How does a small helical protein grip a patch of exposed leucines and phenylalanines that is bordered by charged side chains and bare backbone? It has to cover the greasy surface without leaving polar groups stranded, away from water and without partners. That is the problem posed by this site on the Coenzyme Q-binding protein COQ10 START domain-containing protein from Rhodopila globiformis. All structures and binding effects described here are computed, not measured.

The target sequence is: MAQSAESFTGRDDMATYHAQVDLPYPPQQIFALVADIESYPQFLHHLASARIRRRKDNTLWVEQVVRLGFLRLKFSTRALLEPPTRLRVVCHDSLFGMFDQAWHFTPIASGGTRLGCHATYEVRSGLLRLGLGAALPEMLATTVKGFETRAGQLYGPAR

The starting binder, a 79-residue minibinder, is: GAEEYIQMLNEAEAFVRSGNIEPEFGFELLPLVIRKAKAAGLSPEDLEAVEKKAAKARKVIEKKKREVEEEEEESDDDN

Structure prediction before any mutation:
Amino acid sequence: MAQSAESFTGRDDMATYHAQVDLPYPPQQIFALVADIESYPQFLHHLASARIRRRKDNTLWVEQVVRLGFLRLKFSTRALLEPPTRLRVVCHDSLFGMFDQAWHFTPIASGGTRLGCHATYEVRSGLLRLGLGAALPEMLATTVKGFETRAGQLYGPAR
Amino acid sequence: GAEEYIQMLNEAEAFVRSGNIEPEFGFELLPLVIRKAKAAGLSPEDLEAVEKKAAKARKVIEKKKREVEEEEEESDDDN
Repeated sequence: MAQSAESFTGRDDMATYHAQVDLPYPPQQIFALVADIESYPQFLHHLASARIRRRKDNTLWVEQVVRLGFLRLKFSTRALLEPPTRLRVVCHDSLFGMFDQAWHFTPIASGGTRLGCHATYEVRSGLLRLGLGAALPEMLATTVKGFETRAGQLYGPAR
Repeated sequence: GAEEYIQMLNEAEAFVRSGNIEPEFGFELLPLVIRKAKAAGLSPEDLEAVEKKAAKARKVIEKKKREVEEEEEESDDDN
């Protein structure tokens, strides 16, 4: 059974998101799922597109279009891969403010994986705060649930 | 005051120019800002200033849209 825990802290000019879920698949499989960024639009509803523009060593330069209500926001990130244990996503586009997200893939005794997500971000733009509203916390939580569901689709015994 | 909403309109221009927001969606942001300013109860004078800035922002976004369309046509004509 998948277990999940999450918390969201929104204060002043900085927000922190924290979640984890236990999945019954080995870390190499969960890492591969999370690292397959161009597949995200197939199962993450808030992403209209995701493209890897460049790959070098363990770094991916990614362009994504995120759907937030009526808005379509294009932004660029770098994904820093440390297979099979960690994947870090940072935003290098300063117009949004700051975004730093880490995924951790921890083996657990059952033979499965504890998928952990920690994100720190700051949305300094009044325009983006107006357009994001409560949708950003929901988008982050939906991403974690999306990976849990997708893992079952890809690795589960029956559909 | 009007300053908060004028800053939001400046941000919309900047996001469109940088490519963070496509021009079509930039057009949708302008009435959202005006609607928020009206809901905030700005004086008629302050609201007029916001609406004037929004009209200027629309022109900037229209120019960027034409520039993007011209670049796409030149690129798509190859091969």

The target offers a strand from L71 to K74 with F70 just before it, D93 with nearby loop residues L95 and F96, and a largely helical stretch from S125 to L132. The binder faces these with helix 1, helix 2 and the loop between them. Binder positions mentioned below run from 8 to 36, and target positions from 70 upward. Each step is compared with the working design, the best so far.

What happens with N20S in the binder's loop and K36R in helix 2?

Result: Predicted affinity is about the same, and neither swap is kept. N20 has a backbone hydrogen bond with the target's K74 and another bond to D93, whereas S20 has neither and rests against L95. R36 touches target L130 just as lysine does. The contacts do not explain why losing the bonds costs so little.

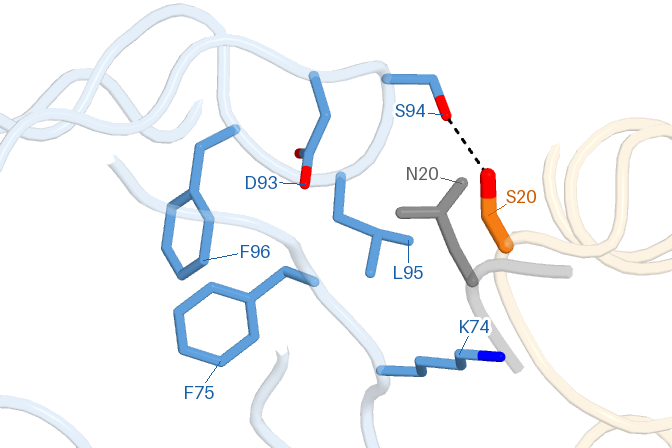
N20S beside target K74, D93 and L95, with the old side chain gray, the new one orange and the target's residues blue. Throughout, dashed lines are the polar contacts of just the one model drawn; some don't hold up in repeat predictions, and the text doesn't count them.

What does M8Y do in helix 1?

Result: The swap is computed to be favorable and enters the working design. Methionine lies against the target's G126 and L127, and tyrosine reaches L130 as well. A broad ring probably covers more of this surface, where glycine leaves room for a close approach. Elsewhere, the binder's A14, F15 and F25 gain contacts with target L95, F96 and L71, respectively, while I21 loses L73.

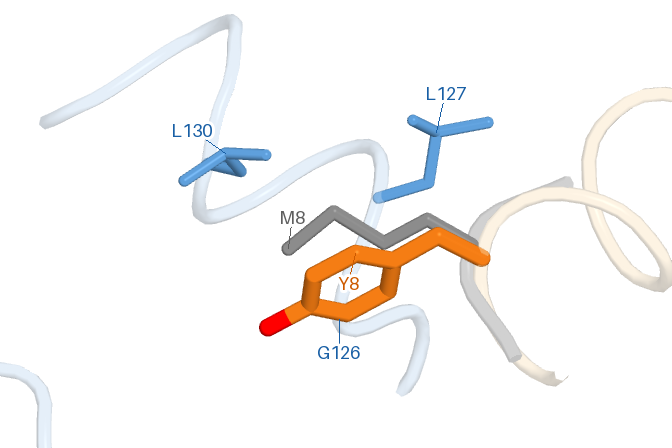
M8Y with target G126, L127 and L130.

How does helix 1 respond to Y8D, A12L and F15D?

Result: The variant is far less likely to bind, by the model, and is dropped. It cannot be placed reliably on the target, so its contacts are unknown. In the working design, Y8 covers target G126, L127 and L130, F15 nestles among L95, F96, S125, L127 and L128, and A12 only grazes L127. Putting two carboxylates on this greasy face is the likely cost, though crowding from L12 cannot be excluded.

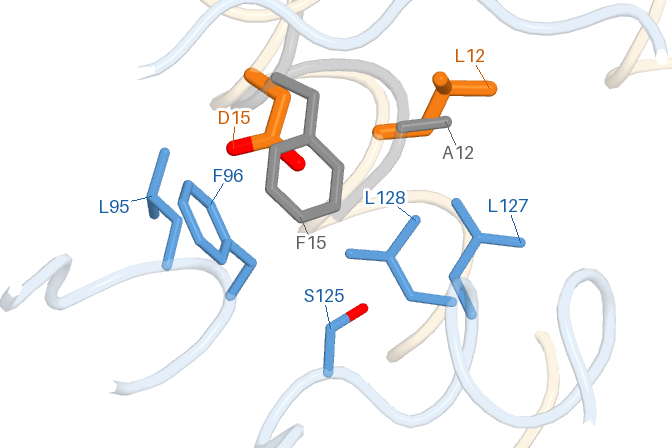
F15D and A12L, laid onto the earlier design's pose, near target L95, F96, L127 and L128.

What about F15R in helix 1, with E28R and L29K in helix 2?

Result: Predicted affinity decreases sharply, again with no trustworthy binding geometry, and the working design stands. The original F15 sits in its hydrophobic cluster, E28 leans on target F70, and L29 meets L71 and L127. Positive charges probably suit these nonpolar surroundings poorly, but the three swaps cannot be judged separately.

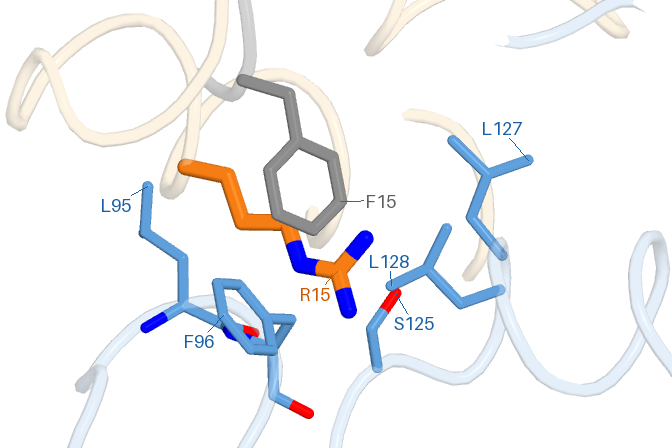
F15R, laid onto the earlier design's pose, near target L95, F96, L127 and L128.

What follows from shortening two helix 1 side chains with E11D and A14G?

Result: The pair is predicted to bind worse and is set aside. E11 hydrogen-bonds to the target's S125 and to the backbone of G126 and L127, at the start of a helix, where free amide groups welcome a carboxylate. D11 keeps the S125 bond but misses the backbone, presumably for lack of reach. G14 gives up alanine's contact with target L95 and may also loosen the binder's helix.

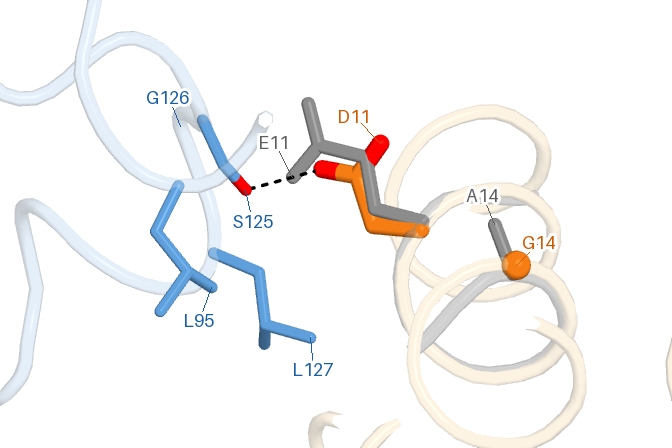
E11D and A14G with target L95, S125, G126 and L127.

How does E11D fare alongside E28R and K36T in helix 2?

Result: This combination is computed to be unfavorable and is not kept. D11 again loses the backbone bonds, while R28 and T36 preserve their predecessors' contacts with target F70 and L130. In both E11D variants, binder L29 also slips off L71. The shared swap is the natural suspect, although neither step isolates it.

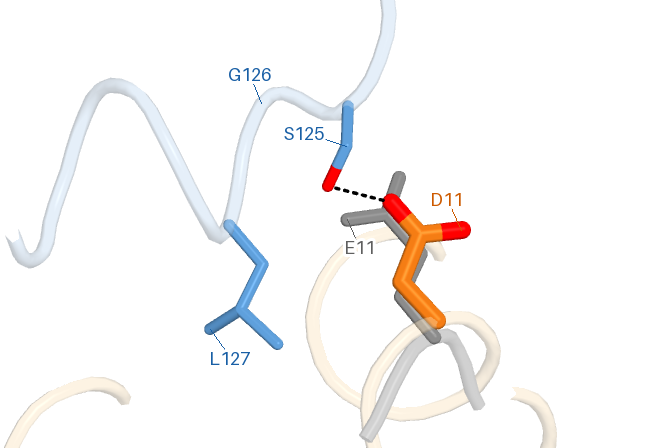
E11D with target S125, G126 and L127.

What comes of N20H in the loop and F25D in helix 2?

Result: Predicted affinity increases, and both swaps are carried forward. H20 retains the backbone pairing with target K74, hydrogen-bonds to D93, and lays its ring against D93 and L95. F25 had touched the target's F70, L71 and R72. D25 still meets L71 and adds a salt bridge and a backbone hydrogen bond with R72. Both residues seem suited to the site's polar rim, and either could be responsible. Binder I21 also regains L73, while L29 shifts from L71 to F70.

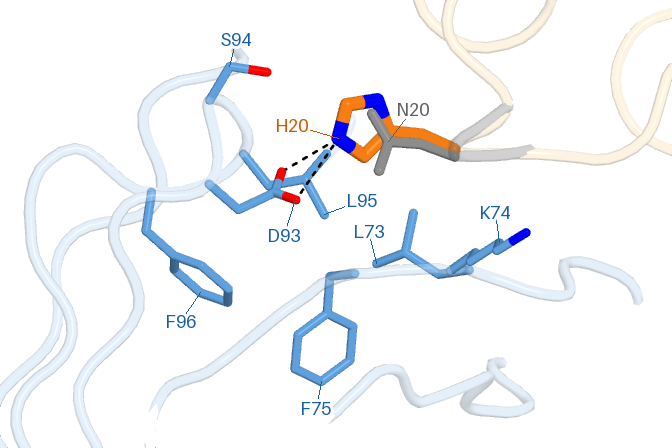
N20H with target K74, D93, L95 and F96.

What is the effect of A12Y in helix 1 and L29W in helix 2?

Result: The model makes binding less likely, so neither is adopted. A12 hardly reaches target L127, whereas Y12 extends to L71. W29 also settles against L71, giving up leucine's contact with F70. Two large rings converging on one leucine may crowd the interface.

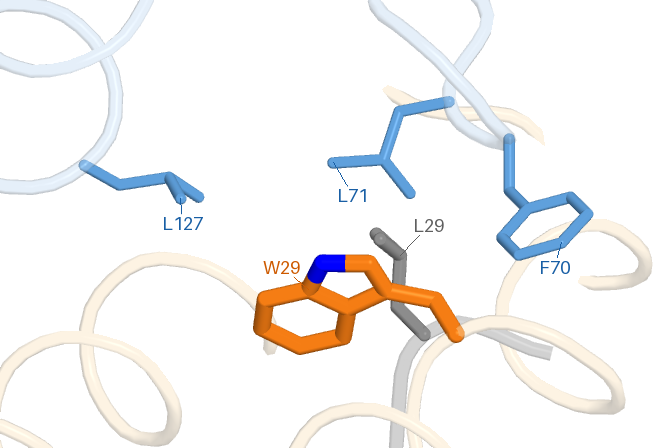
L29W near target F70, L71 and L127, with the old binder laid onto the new pose.

Where do Y8F in helix 1, and E28V and V33W in helix 2, lead?

Result: The variant is predicted to bind worse and is discarded. F8 holds only target L127, losing tyrosine's contacts with G126 and L130. V28 still meets F70, and W33 presses on L127, which valine only skims. The missing hydroxyl or the tryptophan's bulk could account for the reduced coverage at position 8.

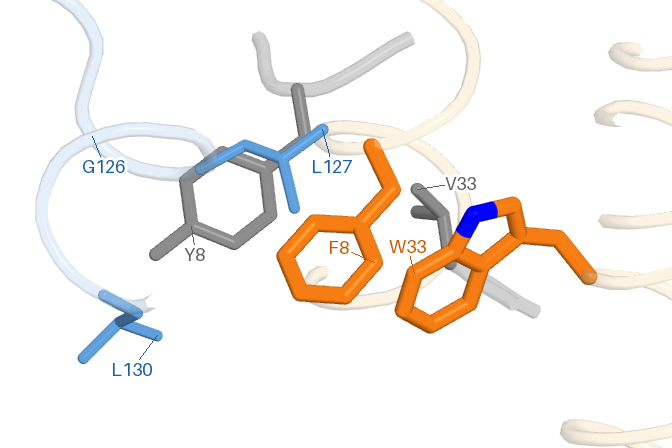
Y8F and V33W with target G126, L127 and L130.

What happens with F15M in helix 1, E22S in the loop and L32F in helix 2?

Result: The trio is computed to be favorable and joins the working design. M15 keeps phenylalanine's contacts with target L95, L127 and L128, though not S125. E22 only brushes R72, and S22 has no lasting partner. L32 has none at this stage either, but F32 reaches target F70, L130 and L132. That added hydrophobic coverage is a plausible, though not isolated, source of the gain, which comes despite binder D25 losing its salt bridge.

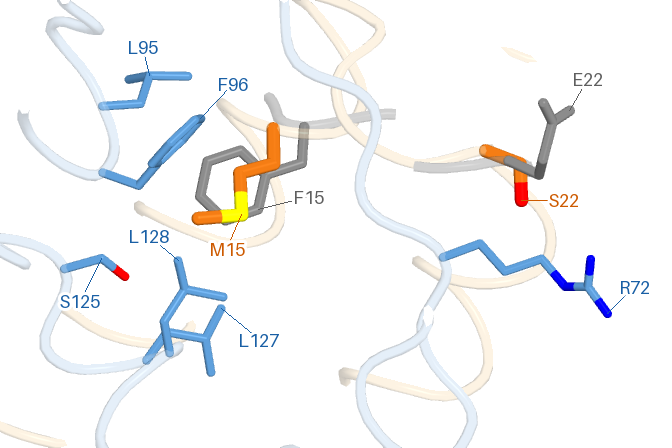
F15M and E22S near target R72, L95, L127 and L128.

What does E11S do alone in helix 1?

Result: Predicted affinity decreases, and glutamate stays. S11 still touches target L127 but loses the hydrogen bonds to S125 and the G126 and L127 backbone. Taken with the aspartate variants, this suggests that the position needs glutamate's length to reach the target's helix.

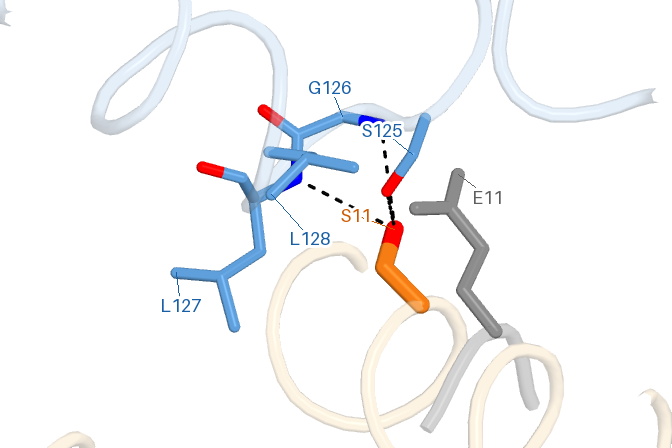
E11S with target S125, G126 and L127.

And E28L alone in helix 2?

Result: Predicted binding is essentially unchanged, so the working design retains E28. Both residues lean against target F70. The contact probably needs only some hydrocarbon, which glutamate's stem already supplies.

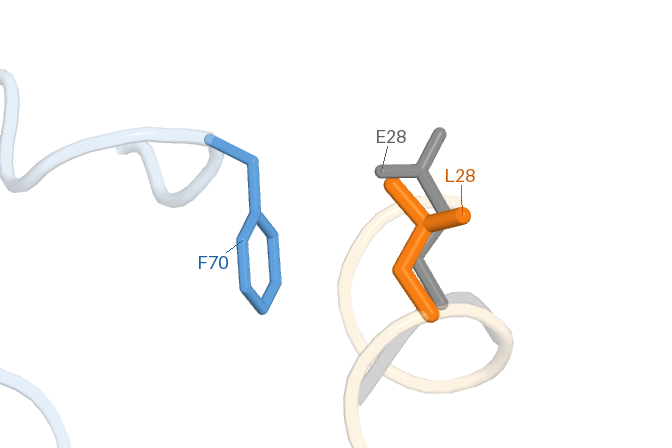
E28L beside target F70.

How do I21G in the loop and L29F in helix 2 play out?

Result: The pair is predicted to bind far worse and is abandoned. I21 covers the target's L71 and L73, while G21 leaves both and scarcely reaches R72. F29 keeps the leucine's current contacts with F70, L71 and L127 but loses L132, and binder D25 leaves L71. An emptied, more flexible loop is a likely cause, though the larger ring may contribute.

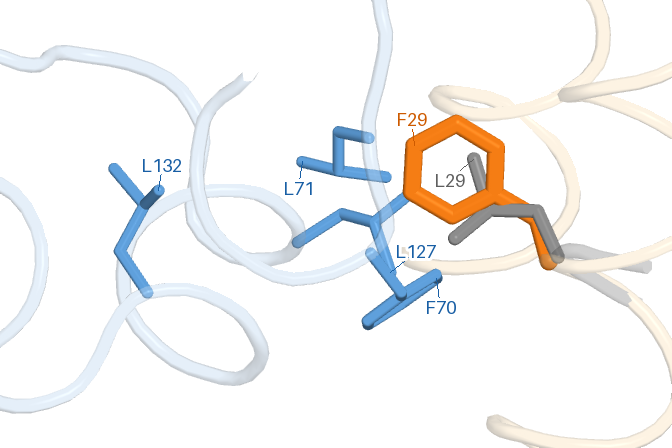
L29F with target F70, L71, L127 and L132.

What about G19A in the loop with D25S in helix 2?

Result: The swaps are computed to be unfavorable and are left behind. Position 19 only grazes target K74 either way, and S25 preserves aspartate's contact with L71 and its bond to the R72 backbone. The contacts offer no explanation. The loop may need glycine's freedom, or the negative charge near R72 may still matter.

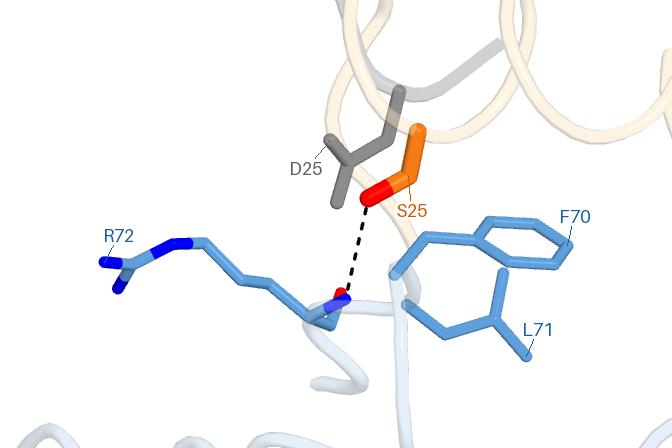
D25S with target F70, L71 and R72.

What does I21V change in the loop?

Result: Binding is about equally likely, by the model, and isoleucine remains. Valine keeps the contact with target L71 but loses L73, suggesting that a slightly smaller branched side chain is enough here.

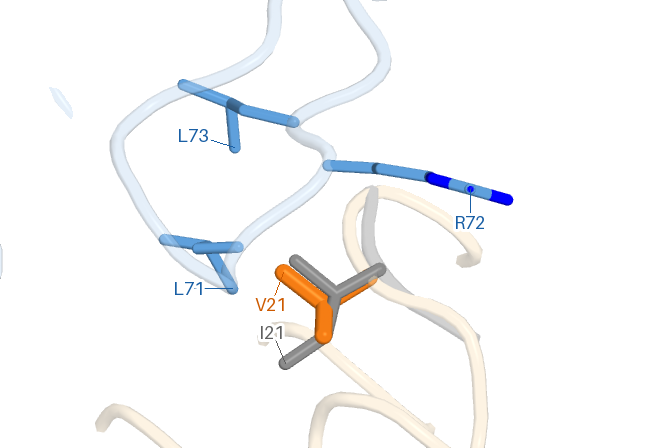
I21V with target L71, R72 and L73.

What results from M15S in helix 1 and E28A in helix 2?

Result: Predicted affinity decreases, and neither swap is retained. M15 fills the space among target L95, L127 and L128, but S15 makes only glancing contact with L95. A28 still meets F70, so the vacated hydrophobic space is the likelier cause.

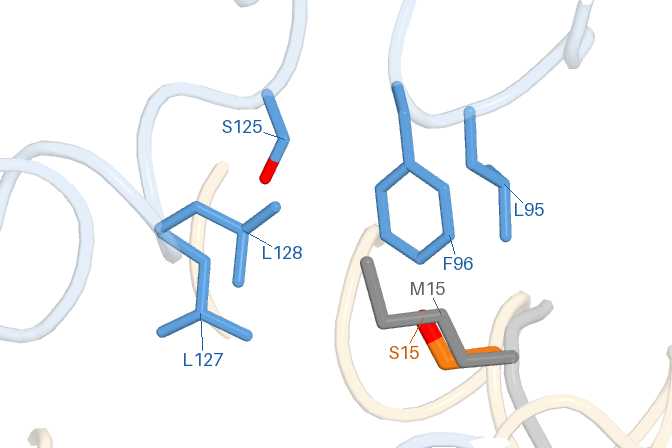
M15S with target L95, L127 and L128.

The best design overall carries M8Y, F15M, N20H, E22S, F25D and L32F. It is predicted to bind far better than the start, with a confidently modelled interface.

Its sequence is: GAEEYIQYLNEAEAMVRSGHISPEDGFELLPFVIRKAKAAGLSPEDLEAVEKKAAKARKVIEKKKREVEEEEEESDDDN

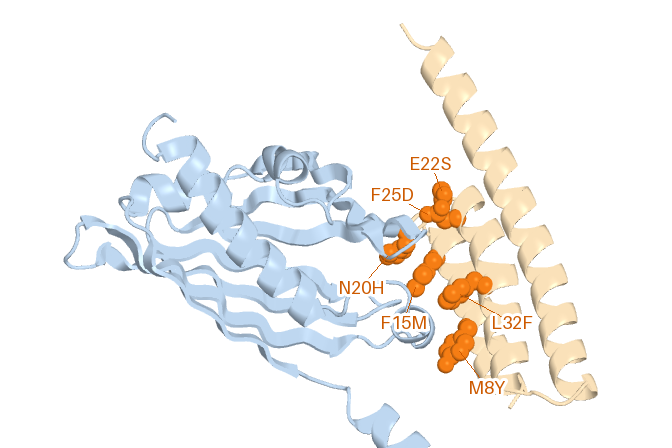
The final complex, with the target pale blue, the binder pale orange and the side chains that differ from the start as orange spheres.

For this target, the predictions favor a hydrophobic center with well-placed polar edges. On the binder's helix 1, they favor tyrosine at 8 over target G126, L127 and L130, glutamate at 11 bonding to S125 and the adjoining backbone, and methionine or phenylalanine at 15 among L95, L127 and L128. In the loop, histidine at 20 meets target K74 and D93, and isoleucine or valine at 21 covers L71. On helix 2, the favored set is aspartate at 25 beside target R72, leucine at 29 against F70, L71 and L127, and phenylalanine at 32 spanning F70, L130 and L132. Positions 28 and 36 appear more forgiving.

The clearest thing to avoid is a shorter side chain at 11. Predictions for combined swaps also argue against charges at 8, 15 or 29, serine at 15, glycine at 21, and bulky rings at 12, 29 or 33.